# A minibinder for a mycobacterial polyketide cyclase / dehydrase family protein

The target was a polyketide cyclase / dehydrase family protein from Mycobacteriaceae, possibly a single domain of it. Its site combined a short exposed loop with a separate loop and the helix that follows it.

Target sequence: MAVRTSRKLVIEAPPEAIMDALADVEALLSYTPAYRRVEILDRYDDGRPHHVRLAVKVLGRVDEELLEFRWGPDWLVWDAAQTKQQYAQHVEYTLRPDHVGTSTTVTVDVTVEPDSLIPDYFIKRAGKTIIDAANEGLRQRVLRGKASDQPE

Starting binder, 78 residues: SFSELFKEFFFELLKEVYGMSEGEVDLLKDKFKNVKPEEFTLQIDIEYDPNNPDAEPLFRYNGGPRMTFDELIELLRQ

Modelled complex:
């Protein structure tokens, strides 16, 4: 059965800064504890990651995922190939700036088709926790990058 | 087996879903260290809807009344 989760976070930065931070996929290891290993397999001509191998630990179990990324100016989408613990995974990041352009609402939409004995309720709850941690870590990384650009 | 999976999975829920510290989880693990998985699933019974991922599971402790996970954890901290 498909398990769908949607989470939102406001980051006080323009979309371009957030998209650049999302492209730095190796940084996920520094702020998302569930991610154990990240490997960029190849990149598009503009340098953005195309295929990424990811090891993720969820509820005590490690899964190896092969992700295919697709990029727009204010969105990111990836799909995971089938693994031993899930038939499919689809993730969408959508960025919507405020009217002033100084803050951006980041929406993360995740769909997973689990292949597991763990009840779907708990898979959904664990997914929310992982997404929230990743989003807050992304926010902190973006804001640190913004602060280091300030005169001091 | 399900019993072995359930016992291990229960403690992972405490950490990953409910944000309990590693130290507090270890104390609860120690409380159940001599409880075999089959007995664990008798002491802590989970009722969930396999067709609805939004329906919150309920628990019984030693055949008692239905309770939420938070109520169960408060009871176990006694």
């Amino acid at each position: 059965m498909a398990v769908r989760t949607s989470r939102k976070l406001v980051i006080e930065a323009p979309p371009e800064a957030i998209m650049d931070a999302l492209a730095d996929v190796e940084a996920l290891l520094s702020y998302t504890p569930a991610y154990r290993r990240v490997e960029i397999l190849d990149r598009y001509d503009d340098g953005r990651p195309h295929h990424v191998r990811l090891a993720v630990k969820v509820l005590g179990r490690v899964d190896e995922e092969l992700l295919e990324f697709r990029w727009g100016p204010d969105w990111l989408v990836w799909d995971a190939a089938q693994t031993k613990q899930q038939y499919a995974q689809h993730v969408e990041y959508t960025l919507r700036p405020d009217h002033v352009g100084t803050s951006t609402t980041v929406t993360v939409d995740v769909t997973v088709e689990p292949d597991s004995l763990i009840p779907d309720y708990f898979i959904k709850r664990a997914g929310k926790t992982i997404i929230d941690a990743a989003n807050e870590g992304l926010r902190q990384r973006v804001l640190r990058g913004k602060a280091s650009d300030q005169p001091e | 087996s399900f019993s072995e999976l359930f016992k291990e999975f229960f403690f992972e829920l405490l950490k990953e879903v409910y944000g309990m510290s590693e130290g507090e989880v270890d104390l609860l693990k120690d409380k159940f260290k001599n409880v075999k998985p089959e007995e664990f699933t008798l002491q802590i019974d989970i009722e969930y809807d396999p067709n609805n991922p939004d329906a919150e599971p309920l628990f019984r402790y030693n055949g008692g009344p239905r309770m939420t996970f938070d109520e169960l954890i408060e009871l176990l901290r006694q």

Initially, the binder's first helix lay across target L59, G60, L117, I118, P119, F122, R125, A126 and T129. A binder strand and loop met the target between P119 and K124.

All structures and changes in binding described here were predicted, and none was measured. Each variant was made from the current lead and compared with it.

## F9D/L13F/A55W

In the binder's first helix, F9 packed on target I118 and P119, and L13 on target L59 and F122. Binder loop residue A55 grazed target Y121. Predicted binding was reduced, with no reliable pose. A charge placed against nonpolar residues was a plausible cause, but the mutations could not be separated here.

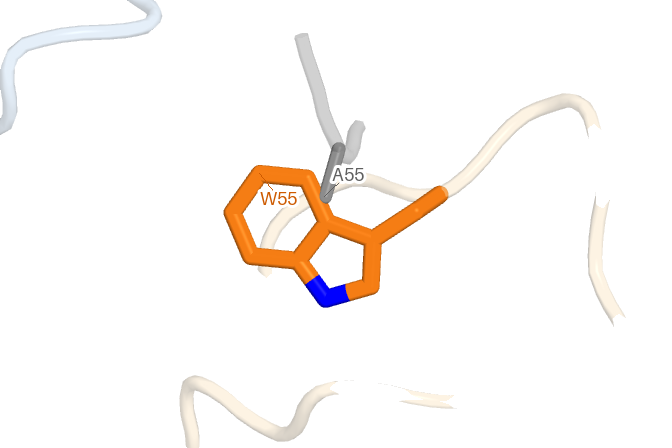
A55W, with the variant overlaid on the earlier pose and no target residue near enough to draw; close-ups show old side chains in gray, new ones in orange and target residues in blue. Each close-up shows one of several predicted models, with close polar atoms joined by dashes; the text follows the consensus of the predictions, so the two can differ.

## E12M/E16A/P57R

Binder E12 rested on target L59 and G60, and E16 hydrogen-bonded to their backbone. In the binder loop, P57 lay against target Y121 and F122. The modelled interface deteriorated sharply, leaving the binder's placement uncertain. Alanine cannot make side-chain hydrogen bonds and arginine may have suited the aromatic patch poorly, though neither was tested alone.

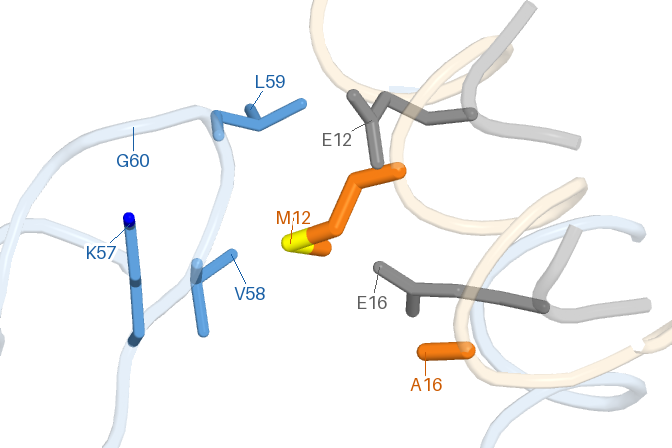
E16A and E12M with target K57, V58, L59 and G60.

## P53I

Binder loop residue P53 packed on target D120. Predicted binding was essentially unchanged. Isoleucine also reached target V3 and K124, and binder V17 met target F122, but binder L5 left target L117. The extra contacts brought no net gain.

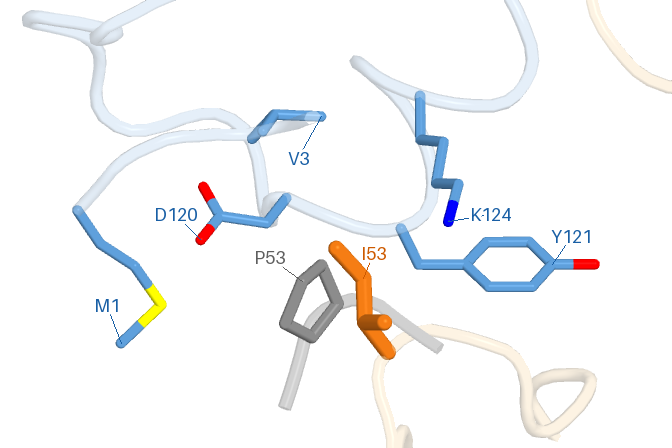
P53I with target M1, V3, D120, Y121 and K124.

## E16Q/Y18R/Y48E

Binder E16 bonded to the backbone of target L59 and G60, neighboring Y18 brushed target Y121, F122 and R125, and loop residue Y48 covered target P119. This variant had reduced predicted binding and no dependable pose. Trading aromatic rings for charges may have removed useful packing, but no single mutation could be blamed.

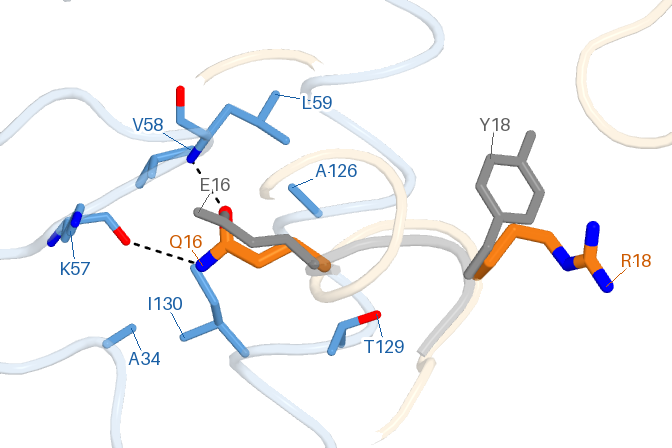
E16Q and Y18R with target A34, K57, V58, L59, A126, T129 and I130.

## F9D

Binder F9, which lay on target I118 and P119, was now changed alone. Predicted binding fell, and no trustworthy pose emerged. Aspartate probably paid for shedding water without finding a polar partner. This mutation could have accounted for the decline in F9D/L13F/A55W.

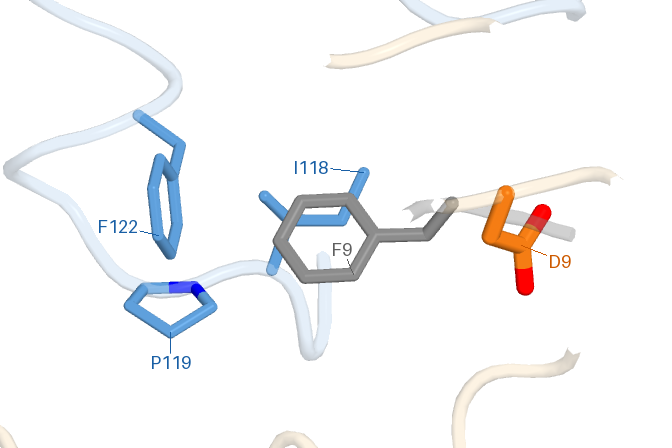
F9D with target I118, P119 and F122.

## F9M/P50V/E56S

Besides F9 on target I118 and P119, this variant changed binder loop residues P50, which skimmed target D120, and E56, which packed on target Y121. The modelled interface deteriorated and could not be resolved with confidence. Methionine kept position 9 nonpolar, so its shape or the loop mutations may have been responsible.

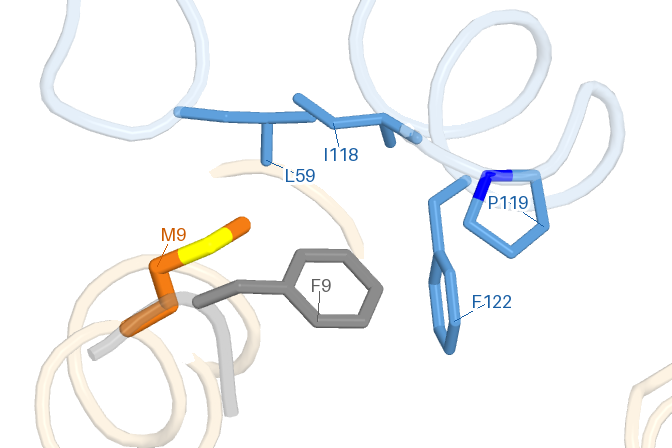
F9M with target L59, I118, P119 and F122.

## D54F

Binder loop residue D54 formed a salt bridge with target K124. Phenylalanine reduced predicted binding and left the pose in doubt. It could not pair with the lysine, and its bulk may also have disturbed the loop.

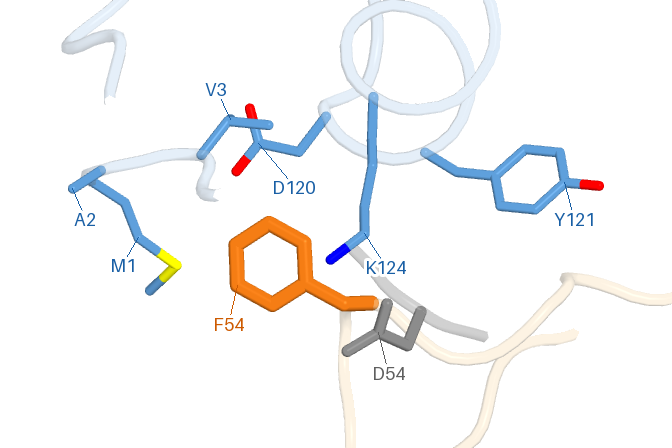
D54F with target M1, A2, V3, D120, Y121 and K124.

## E16D

The side chain of binder E16 bonded to the backbone of target L59 and G60, and its own backbone to target T129. Shortening it left predicted binding about the same. Aspartate lost the G60 bond but kept the others and still packed on L59, which apparently sufficed.

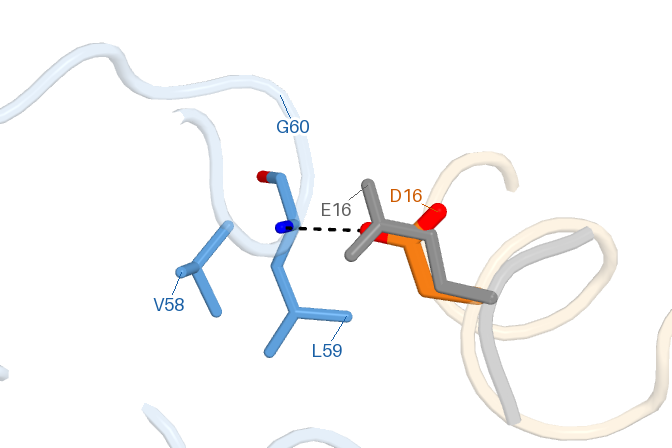
E16D with target V58, L59 and G60.

## N51Y

Binder loop residue N51 made only glancing contact with target M1. The modelled interface neither improved nor deteriorated. Tyrosine was just as peripheral, apparently finding no surface to cover, and binder L5 lost its contact with target L117.

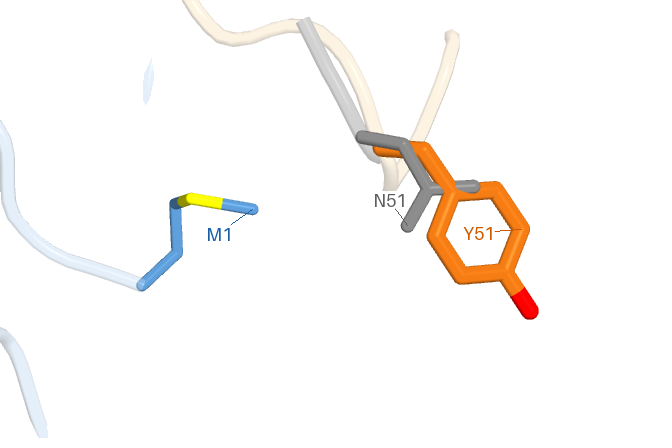
N51Y with target M1.

## F59D

Binder F59, in the second strand, lay at the fringe of target F122. Predicted binding was greatly reduced, with no credible pose. So light a contact did not explain the loss. The ring may have supported the binder's own core, where a charge would be costly.

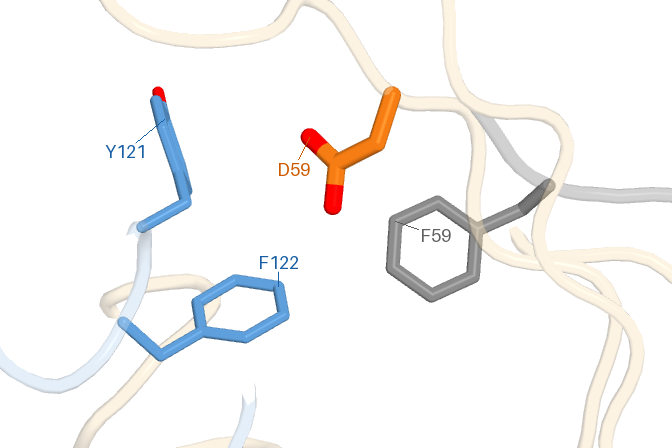
F59D, with the variant overlaid on the earlier pose, beside target Y121 and F122.

## P53I/A55Y/E56L

In the binder loop, P53 rested on target D120, A55 grazed target Y121, and E56 packed on that same tyrosine. The modelled interface deteriorated badly and the pose became unreliable. Since P53I alone had been neutral, the cause probably involved A55Y, E56L or the combination, perhaps through a change in loop shape.

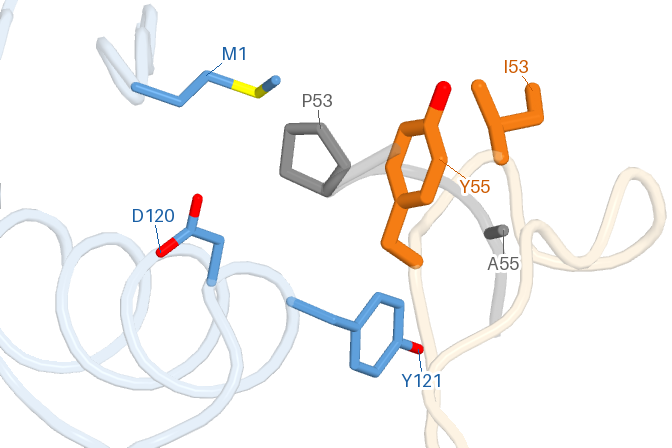
A55Y and P53I, with the variant overlaid on the earlier pose, beside target M1, D120 and Y121.

## L13F

Binder L13 sat in the first helix against target L59 and F122. Predicted binding improved, and this variant became the current lead.

Phenylalanine kept both contacts and reached target R125, and the pose shifted. Binder F2, F6 and F10 came to rest on target L117, P119 and F122, respectively. Meanwhile binder L5 left target L117, and binder E16 lost its bonds to target L59 and T129. Broader nonpolar packing seemed to outweigh those losses. In the earlier triple variant, the accompanying mutations had evidently masked this benefit.

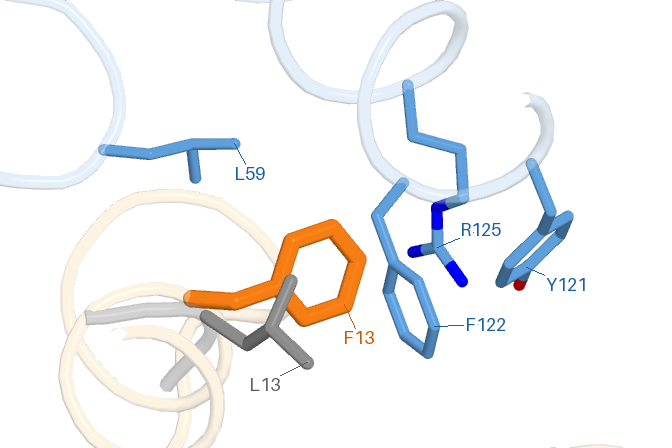
L13F with target L59, Y121, F122 and R125.

## Y48H

In the shifted pose, binder Y48 hydrogen-bonded to the backbone of target D120 and Y121. There was no appreciable change in predicted binding. Histidine made no persistent contact, and binder I46 and F69 lost packing. New contacts may have compensated: binder I44 met target P119, while binder E16 and E56 bonded to target L59 and Y121, respectively.

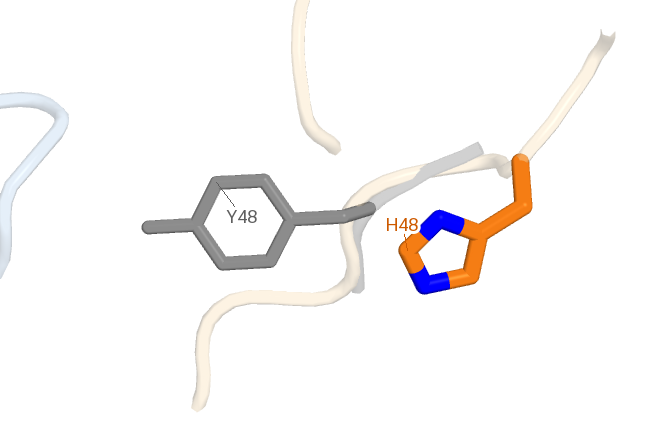
Y48H, with the old binder overlaid on the new pose and no target residue near enough to draw.

## F2I

Binder F2, at the start of the first helix, packed on target L117. Predicted binding held steady. Isoleucine made the same contact, suggesting that a ring was unnecessary there.

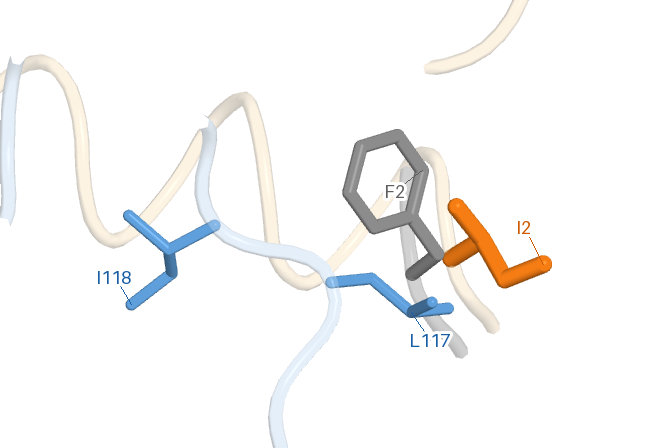
F2I with target L117 and I118.

## D54E

In the current lead, binder D54 only just reached target K124. The longer side chain left predicted binding unchanged, although glutamate formed a salt bridge with that lysine. Competition from water may have limited the value of the pair.

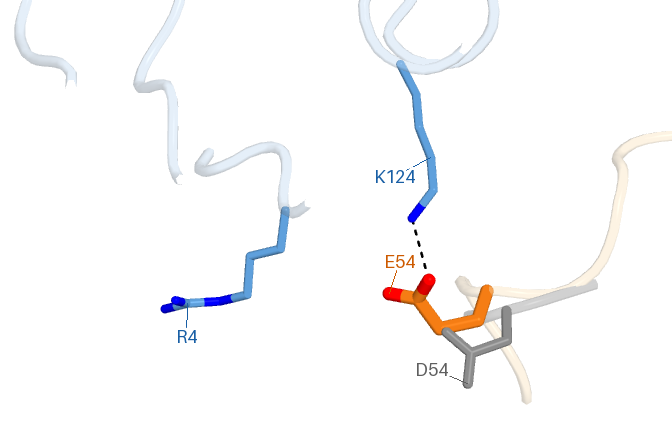
D54E with target R4 and K124.

## V17D

Binder V17, late in the first helix, packed on target R125 and A126. The modelled interface improved, and the mutation was carried forward. Aspartate stayed against A126 and gained a hydrogen bond to target T129. This more polar end of the site probably suited an acceptor, and the nearby positive charge of R125 may have helped, although no salt bridge was seen.

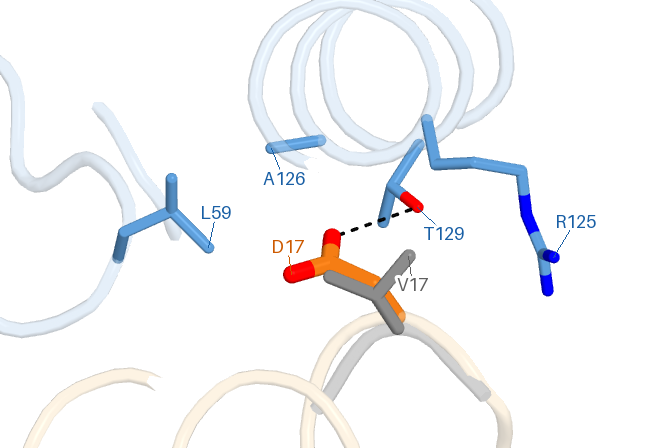
V17D with target L59, R125, A126 and T129.

## E8F/F9I/D45R

Binder F9 packed on target I118, P119 and F122, while neighboring E8 and strand residue D45 had no lasting target contact. Predicted binding improved greatly, making this variant the current lead.

Binder F8 now lay on target G60, whose lack of a side chain leaves backbone open to a flat ring. Binder I9 exchanged target P119 for L59 while keeping I118 and F122. Binder L5 gained target I118, and binder F6 gained target F122, but R45 stayed clear of the target. A closer fit along the helix was a likely reason, though no mutation could be credited individually.

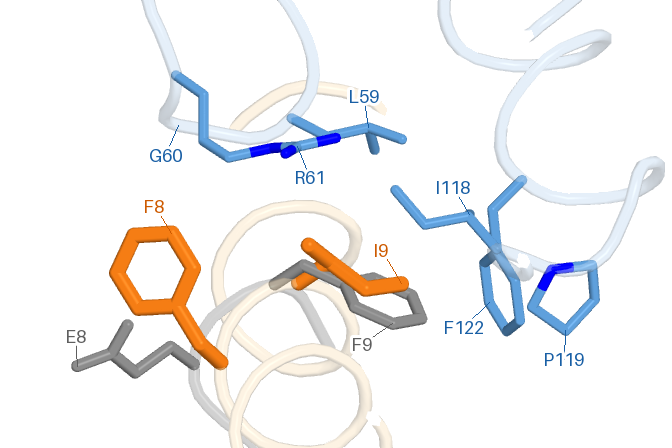
F9I and E8F with target L59, G60, R61, I118, P119 and F122.

## I9L

Binder I9 spanned target L59, I118 and F122. Changing it to its isomer sharply reduced predicted binding. Leucine retained only I118, and binder E12 lost its packing on target L59. With size and hydrophobicity nearly equal, shape was the likely cause: isoleucine branches closer to the backbone, which apparently let it bridge the site.

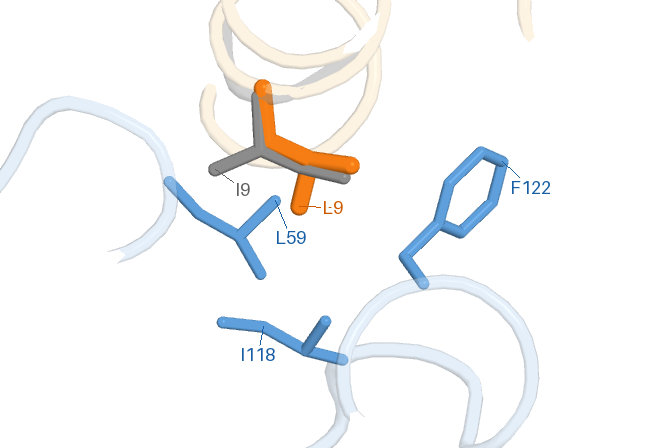
I9L with target L59, I118 and F122.

## F2S/E12Q/D17L

Binder F2 lay on target L117, E12 on target L59 and G60, and D17 on target A126, with a hydrogen bond to target T129. The modelled interface deteriorated.

Serine still touched L117, but glutamine lost G60, and leucine packed on target L59, A126 and T129 without the hydrogen bond. Binder F8 left target G60 and binder F10 left target F122, although binder E16 regained its bonds to the backbone of target L59 and G60. The decline was consistent with the benefit of V17D, but could not be assigned to position 17 alone.

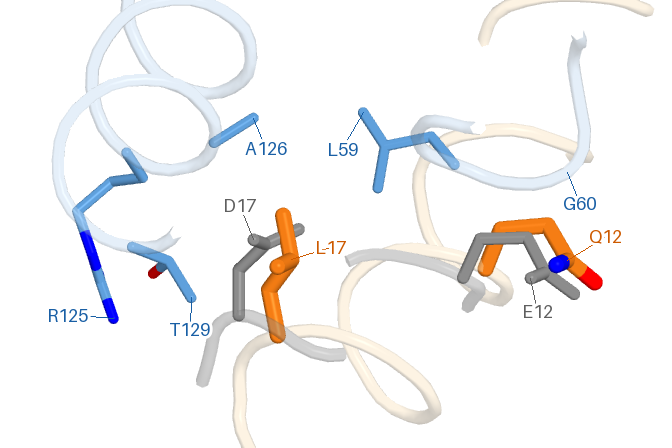
D17L and E12Q with target L59, G60, R125, A126 and T129.

## The resulting design

The best design carried E8F/F9I/L13F/V17D/D45R. Its predicted binding was greatly improved over the start, and its interface was modelled with confidence.

Final sequence: SFSELFKFIFFEFLKEDYGMSEGEVDLLKDKFKNVKPEEFTLQIRIEYDPNNPDAEPLFRYNGGPRMTFDELIELLRQ

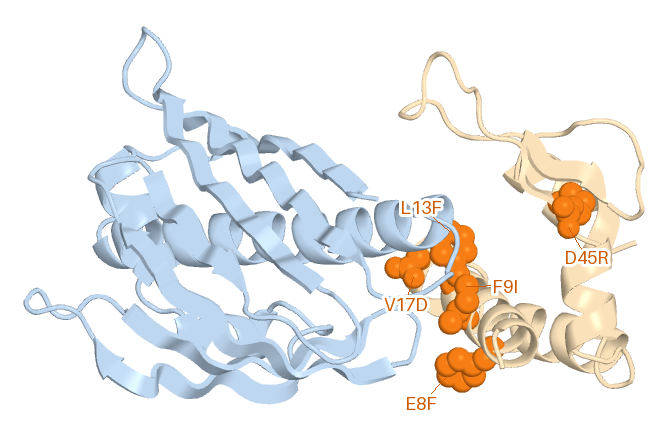
The whole final complex, with the target in pale blue, the binder in pale orange and side chains that differ from the start as orange spheres.

## What the predictions favored

The predictions favored a largely nonpolar helix face across target L59, I118, P119 and F122, with binder F6, I9, F10 and F13 gathered around F122. The clearest preferences were isoleucine over leucine at binder position 9, phenylalanine over leucine at 13, and aspartate over valine at 17, beside target T129. A ring at position 8 covered target G60, though its separate value was untested.

Binder Y48, P57, F59 and F69 met target Y121, adding support beside the helix. Binder position 2 accepted either phenylalanine or isoleucine, while extra loop contacts from P53I or D54E brought no predicted gain.

The predictions argued against aspartate at binder positions 9 and 59, and, in the starting pose, against phenylalanine at 54 or several loop mutations together. Overall they favored well-fitted nonpolar side chains at the center of the site and a hydrogen-bond acceptor at its polar edge.